# A nanobody against an Actinomycetes redoxin domain

Target, a redoxin domain-containing protein: IRGLHCPVCRKQLSELDKRLTDLREAGVGRVVAVSMESAERSAQLVEQWHLDNLPVAHGLSEEAARDWGLHLSHAIKDGEPDVFNEPGMFVLDQDGTLFWSSVASMPFGRPAVDDLIAGLRFVQKHDYPARGAA

Starting nanobody: QVQLQESGGGLVQAGGSLRLSCAASGSLSDGFLVDWDRQAPGKQRELVATIQDPDNITYADSVKGRFTISRDNAKNTVYLQMNSLKPEDTAVYYCNAYNIYSRRGARFYWGQGTQVTVSS

Predicted structure:
């Protein structure tokens, strides 16, 4: 996620926090949100957004964000960090093999939580393989 | 590579306390999150607590105020202090670790589990 300055991130994470049981039932045993935020701003984010169940990790480095394939942005207004990552979603197998990814250069256009859960249920029901591996 | 070994499980009466330990054979760098999960008989595995650092801890609602997760980086060990135990806490407890700072290092490590049994 982009960080504390992002209302779209707040909406997405608030919904994910309420849907963790649905994700587990769809085959996802662990969900974590990650940002480049400092420890202090990440703690404010968790408190202000009432993320009581969703683990939120902080301190993703610029190098790590690029290694994941995320886009980075510089601040364009007050209240934004000097540099931060744009959104990405990664579904991994337990051995770290990528199963599903979605990377955006904008705060918009993320997988909707309902669509993610429906897709994961389809994958589970049909034993659907990872695509995009060519 | 990281290998995890849980210890400290056992039989305890309701209202009692136990302290679980998760010893790592490899270094748990700052990018590692460490979880305690549990699985009761016939139930799905559930997250109990997650720690990145002392200021970034998440607890399941069912254990808040009773369980405390902590991390000793010098000993490469994560602890779960379980107080005010209830029969509903009876489960196999698993320690898990995963790294978020490296795409190539983003694999899930887990231990074999330790049994906790809480008698009424």
């Amino acid at each position: 996620i982009r960080g504390l300055h992002c209302p779209v991130c707040r909406k997405q994470l608030s919904e994910l926090d309420k849907r963790l049981t649905d994700l587990r039932e769809a085959g996802v045993g662990r969900v974590v949100a990650v940002s480049m935020e400092s420890a202090e701003r990440s703690a404010q984010l968790v408190e202000q957004w009432h993320l009581d169940n969703l683990p939120v990790a902080h301190g993703l480095s610029e190098e790590a964000a690029r290694d994941w394939g995320l886009h980075l942005s510089h601040a364009i207004k007050d209240g934004e960090p000097d540099v931060f990552n744009e959104p990405g979603m990664f579904v991994l197998d337990q051995d770290g093999t990528l199963f599903w990814s979605s990377v955006a250069s904008m705060p918009f256009g993320r997988p909707a939580v309902d669509d993610l859960i429906a897709g994961l249920r389809f994958v589970q029901k049909h034993d659907y393989p990872a695509r995009g591996a060519a | 590579q990281v290998q995890l070994q849980e210890s400290g499980g056992g039989l305890v009466q309701a209202g009692g306390s136990l302290r679980l330990s998760c010893a790592a054979s490899g270094s748990l760098s700052d990018g590692f999150l460490v979880d305690w999960d549990r699985q009761a008989p016939g139930k799905q595995r559930e997250l109990v607590a997650t720690i990145q650092d002392p200021d970034n801890i998440t607890y399941a609602d069912s254990v808040k105020g009773r369980f405390t997760i902590s991390r000793d980086n010098a000993k490469n060990t994560v602890y779960l202090q379980m107080n005010s135990l209830k029969p509903e806490d009876t489960a196999v407890y698993y320690c898990n670790a995963y790294n978020i700072y490296s795409r190539r290092g983003a694999r899930f490590y887990w231990g074999q589990g330790t049994q906790v049994t809480v008698s009424s």

The site spans the target's strand residues Val34, Ala57 and His58, nearby Arg30, Pro55 and Gln94, and helical Asp67 and Trp68. Every structure and outcome here comes from prediction, not experiment. Numbering is sequential along each chain, with no antibody scheme. Each design changes the nanobody, building on the best design so far.

## CDR2 and CDR3 across the site

Q: How does Asn56 to Thr with Tyr98 to Asp compare with the starting design?

A: Behind it in predicted binding, so neither stays. In CDR2, Thr56 hydrogen-bonds to target His58 instead of the Val56 backbone. In CDR3, Asp98 trades ring packing on target Arg30 and Val32 for a salt bridge to Arg30, while binder Asp37 loses its own. The new charge may merely compete with the old.

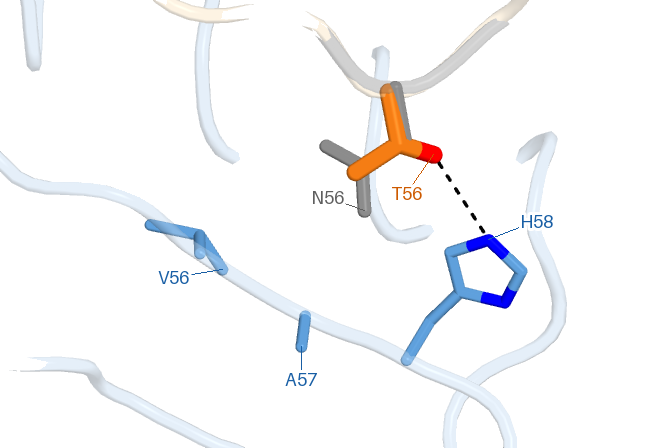
Asn56 to Thr near target Val56 and His58, with the old side chain gray, the new one orange and target residues blue. In every panel, a dashed line is a polar contact in that particular model; some don't hold up in repeat predictions, and the text doesn't count them.

Q: After Tyr101 to Phe and Ala106 to Leu, does the binder attach better?

A: Yes, it is predicted to, and both CDR3 changes carry forward. Phe101 gives up a hydrogen bond to the target's Gly59 backbone but still rests on Gly59 and Leu60. Leu106 keeps alanine's contact with target Trp68 and also reaches Leu92. Fuller hydrophobic cover may explain the pair's gain.

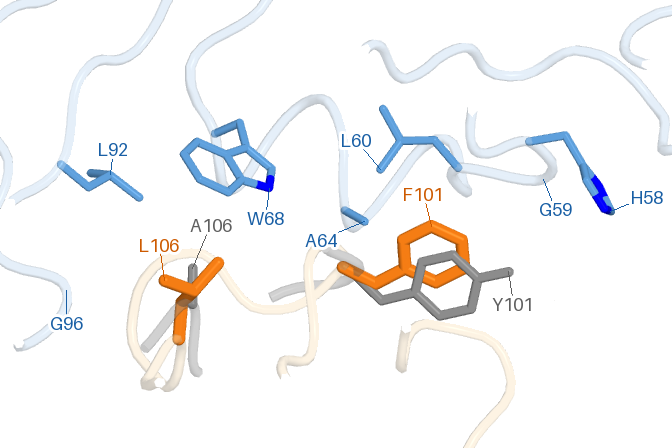
Tyr101 to Phe and Ala106 to Leu by target Gly59, Leu60, Trp68 and Leu92.

Q: Asp53 to His with Arg103 to Tyr: keep, cut or indifferent?

A: Indifferent; predicted binding is about flat, and neither is adopted. His53 in CDR2 loses aspartate's hydrogen bond to target His58. Tyr103 in CDR3 still lies against target Asp67 and Trp68, without the backbone hydrogen bond to Asp67. Either those bonds matter little or the changes offset each other.

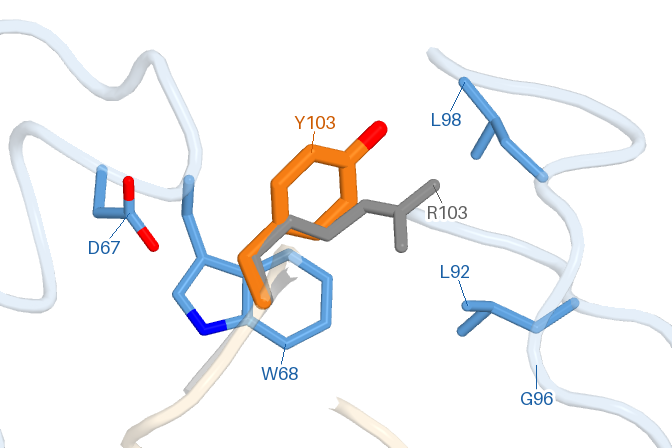
Arg103 to Tyr beside target Asp67 and Trp68.

Q: How does Arg104 to Pro stack up against the best design so far?

A: Behind it in the prediction, and it is dropped. Arg104 only grazes target Asp67, whereas proline presses on Trp68. However, neighboring binder Arg103 loses its backbone hydrogen bond to Asp67 and its packing on Trp68. Proline's rigid backbone probably reshapes CDR3.

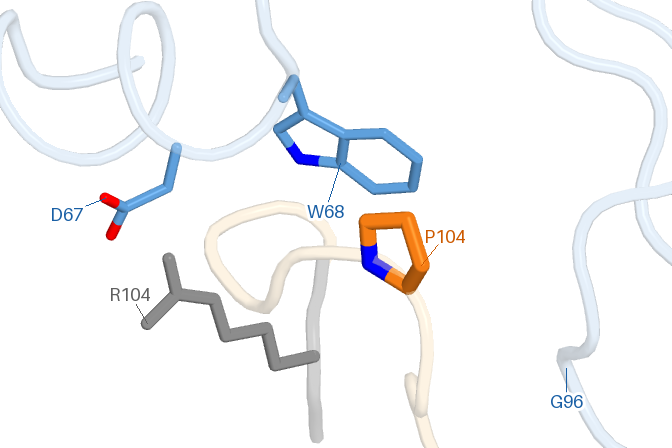
Arg104 to Pro near target Asp67 and Trp68.

## CDR2 and the His58 strand

Q: Does Asn56 to Ala make the binder attach better?

A: Yes, modelled binding improves, and Ala56 stays. Asparagine hydrogen-bonds to the target's Val56 backbone and leans on His58; alanine hardly reaches either. Binder Asp55 now meets target Ala39, though Gln52 stops packing on His58. A smaller side chain may let the loop settle more comfortably.

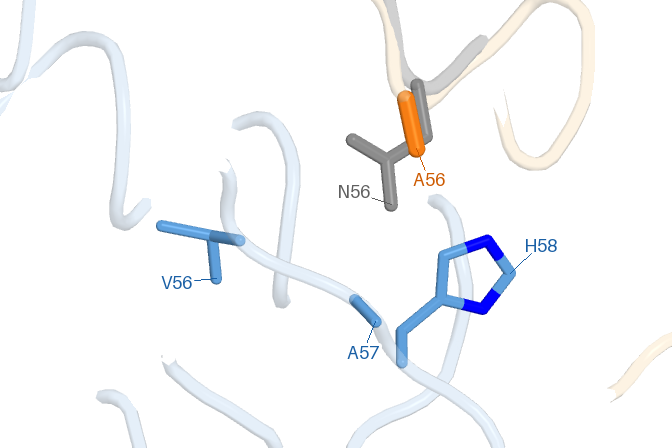
Asn56 to Ala beside target Val56, Ala57 and His58.

Q: What is the call on Gln52 to Ser with Asp55 to Tyr?

A: Cut; predicted binding is far worse. Beforehand, Gln52 lies on target Ala57 and hydrogen-bonds to the His58 backbone, while Asp55 touches Ala39. Serine may be too short or tyrosine too bulky, but the new complex is too uncertain to reveal its contacts.

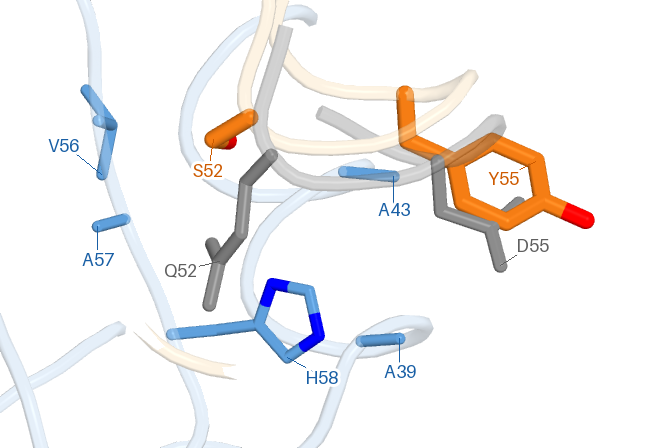
Gln52 to Ser and Asp55 to Tyr near target Ala39, Ala57 and His58.

Q: Where does Pro54 to Glu stand against the best design so far?

A: Roughly level in computed binding, so proline remains. Neither residue makes lasting contact with the target, which may be why the added charge matters little.

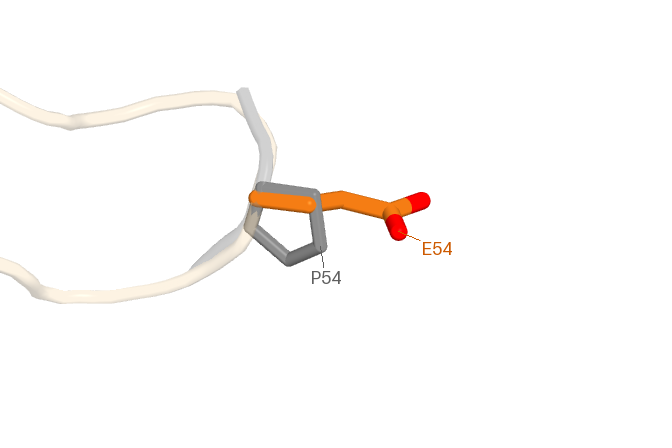
Pro54 to Glu, with no target residue close enough to draw.

Q: With Asp53 to Lys and Thr58 to Asp, is attachment better?

A: No, it is predicted to be much weaker, and both are discarded. Lys53 loses the hydrogen bond to target His58. Asp58 lacks threonine's packing on target Asn53 and Pro55, and sits near target Asp52, where like charges could repel. His53 loses the same bond without evident cost, casting suspicion on Asp58, though lysine may contribute.

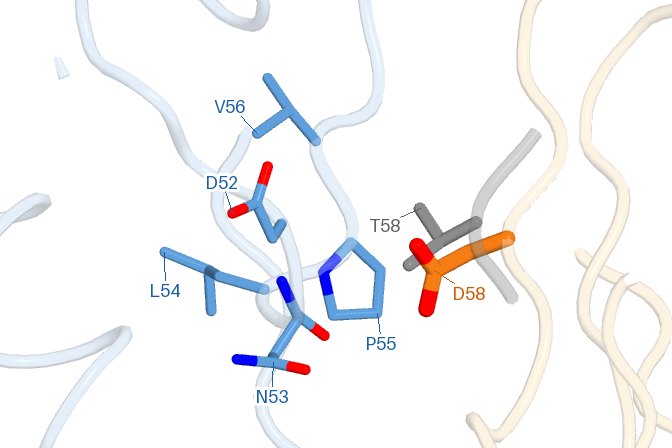
Thr58 to Asp near target Asp52, Asn53 and Pro55.

## Contacts at target Gln94 and His58

Q: Keep or cut Phe108 to Val?

A: Indifferent; expected binding hardly moves, so phenylalanine stays. Its ring, in CDR3, rests on target Gln94, while the smaller valine finds no consistent partner. That packing seems to contribute little here.

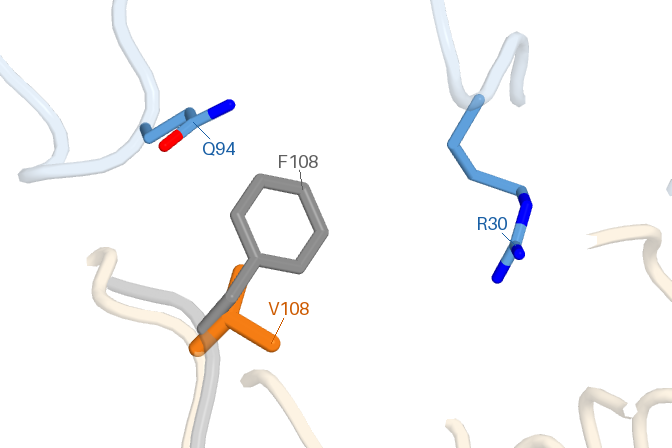
Phe108 to Val near target Arg30 and Gln94.

Q: How does Asp53 to Thr measure up to the best design so far?

A: About level in the prediction, and Asp53 remains. Threonine preserves the hydrogen bond to target His58 and adds packing against it. A negative charge appears unnecessary at this position.

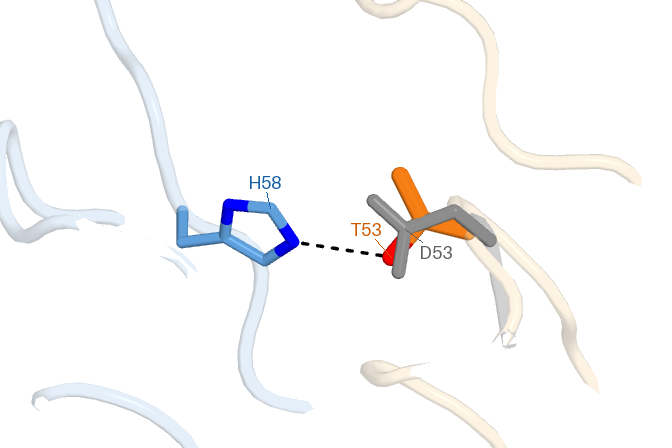
Asp53 to Thr beside target His58.

## Around target Arg30, Val34 and Trp68

Q: Do Tyr98 to Ile and Arg107 to Tyr improve attachment?

A: No, the binder is predicted to attach less well, and both are dropped. Ile98 loses tyrosine's contact with target Val32. Arg107 only brushes target Asp95, and Tyr107 holds no stable contact. Binder Asn96 gains a hydrogen bond to target Arg30 as Leu47 leaves it. Lost ring packing or lost charge attraction could be responsible.

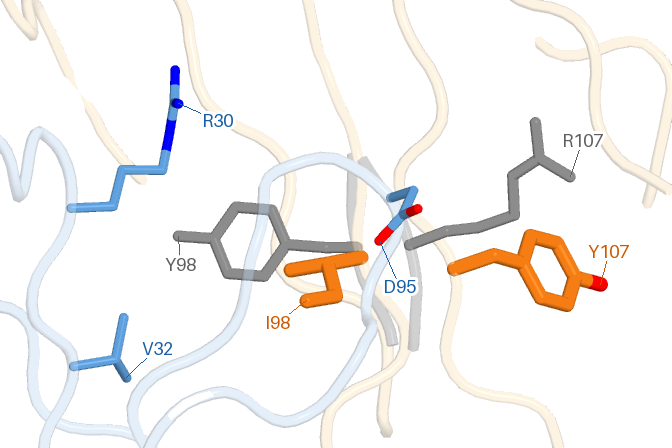
Tyr98 to Ile and Arg107 to Tyr near target Arg30, Val32 and Asp95.

Q: What is the verdict on Tyr98 to Phe with Phe108 to Leu?

A: Cut; modelled binding worsens. Phe98 meets target Arg30 instead of Val32. Leu108 replaces packing on target Gln94 with a hydrogen bond between backbones. Since valine is tolerated at 108, losing Tyr98 is the likelier cause. Asp, Ile and Phe at 98 all lose the Val32 contact, although none is tested alone.

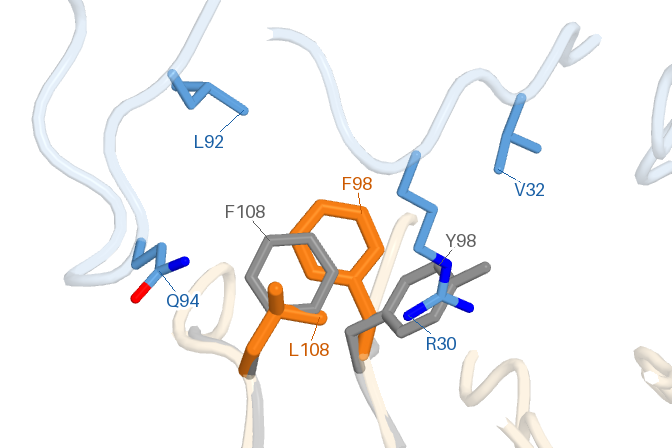
Tyr98 to Phe and Phe108 to Leu near target Arg30, Val32 and Gln94.

Q: How does Ile100 to Trp compare with the best design so far?

A: Behind it in predicted binding, so isoleucine stays. Both residues, in CDR3, touch target Val34 and hydrogen-bond through their backbone to Trp68. Tryptophan also reaches target Ala57 and Leu60, but binder Phe101 comes away from Gly59 and Leu60. The large ring seems to crowd out its neighbor.

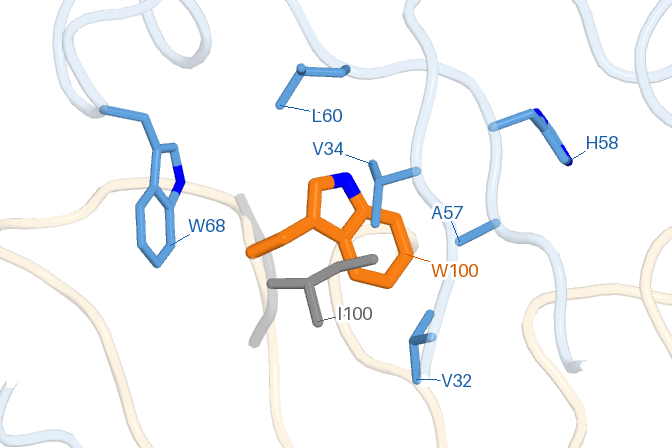
Ile100 to Trp among target Val34, Ala57, Leu60 and Trp68.

Q: After Asp35 to Leu and Arg104 to His, does the binder hold on better?

A: No, its computed hold weakens, and neither is kept. Leu35 in CDR1 forfeits the salt bridge to target Arg30, still packs there and extends to Pro55. Binder Thr50 loses Pro55, and Leu47 shifts off Arg30. His104, like arginine, only skims target Asp67. Leucine's bulk may displace its neighbors.

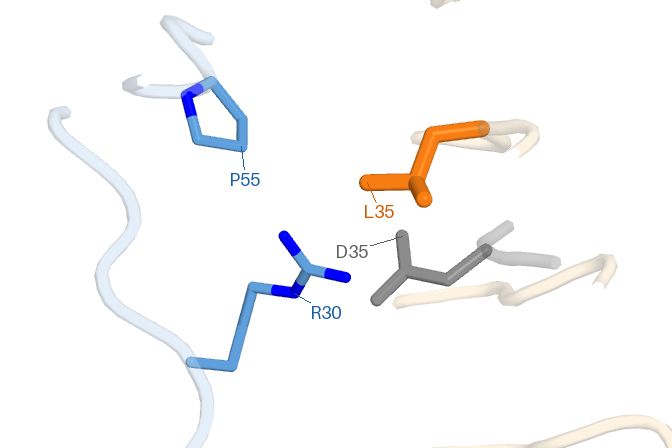
Asp35 to Leu by target Arg30 and Pro55.

Q: Asp35 to Ala with Leu106 to Ile: keep, cut or indifferent?

A: Keep; predicted binding improves, and both carry forward. Ala35 surrenders the salt bridge and scarcely reaches target Arg30, but binder Asn96 now hydrogen-bonds to that arginine while Tyr98 and Phe108 pack against it. Ile106 touches target Trp68 and Leu92, as leucine does. Alanine may make room around Arg30, or isoleucine may fit better.

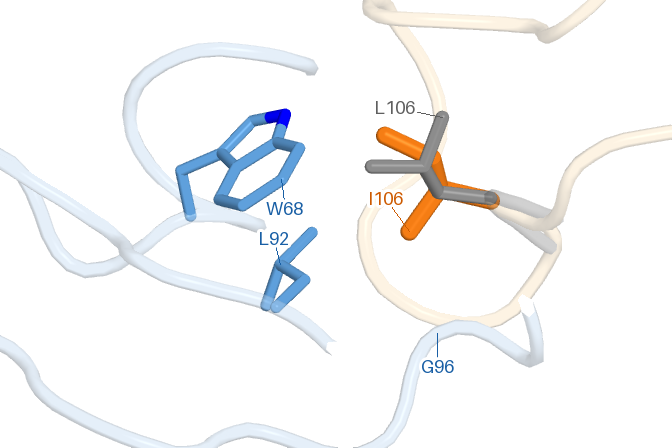
Leu106 to Ile against target Trp68 and Leu92.

Q: How does Asp53 to Glu with Ile100 to Tyr stack up against the best design so far?

A: Far behind it in the prediction, so both are rejected. The longer Glu53 loses the hydrogen bond to target His58. Tyr100 retains isoleucine's contacts, adds target Ala57 and Leu60, and hydrogen-bonds to the His58 backbone. However, binder Leu47 and Tyr98 leave target Arg30, and Asp55 leaves Ala39. As with tryptophan, a ring at 100 may disturb the wider fit, though Glu53 could share the blame.

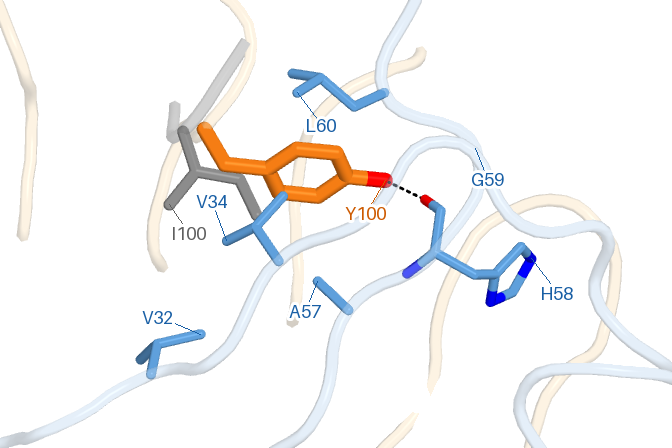
Ile100 to Tyr among target Val34, Ala57, His58 and Leu60.

## The interface as a whole

The best design overall combines Asp35 to Ala, Asn56 to Ala, Tyr101 to Phe and Ala106 to Ile. It is predicted to bind far better than the start, and its modelled interface is confident.

Final nanobody: QVQLQESGGGLVQAGGSLRLSCAASGSLSDGFLVAWDRQAPGKQRELVATIQDPDAITYADSVKGRFTISRDNAKNTVYLQMNSLKPEDTAVYYCNAYNIFSRRGIRFYWGQGTQVTVSS

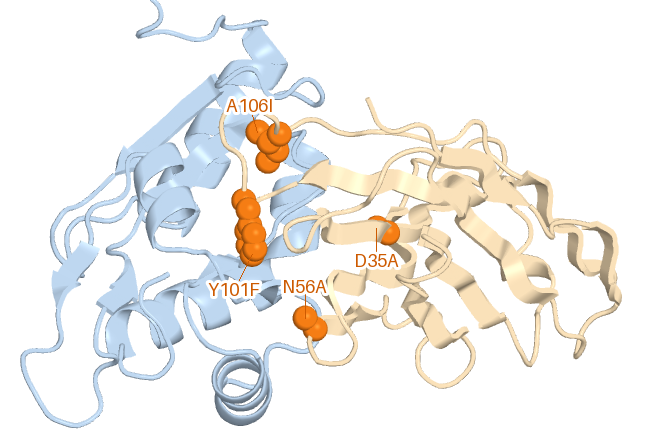
The final complex, with the target pale blue, the binder pale orange and side chains that differ from the start as orange spheres.

The predictions favor hydrophobic CDR3 side chains of well-matched size: Ile100 on target Val34, Phe101 on Gly59 and Leu60, and Ile106 on Trp68 and Leu92. Around target Arg30, they favor a small residue at binder position 35, with Asp37 supplying the salt bridge, Asn96 a hydrogen bond, and Tyr98 a ring that also covers Val32. In CDR2, they favor alanine at 56, with Gln52 retained against target Ala57 and His58, and Thr58 against Asn53 and Pro55.

Binder positions 53, 54 and 108 each accept a replacement with little predicted effect. The predictions argue against large rings at 100 and proline at 104. Less firmly, because the changes come paired, they discourage replacing Tyr98, leucine at 35, aspartate at 58, lysine or glutamate at 53, and serine at 52 with tyrosine at 55. Added contacts are not enough when neighboring residues lose theirs.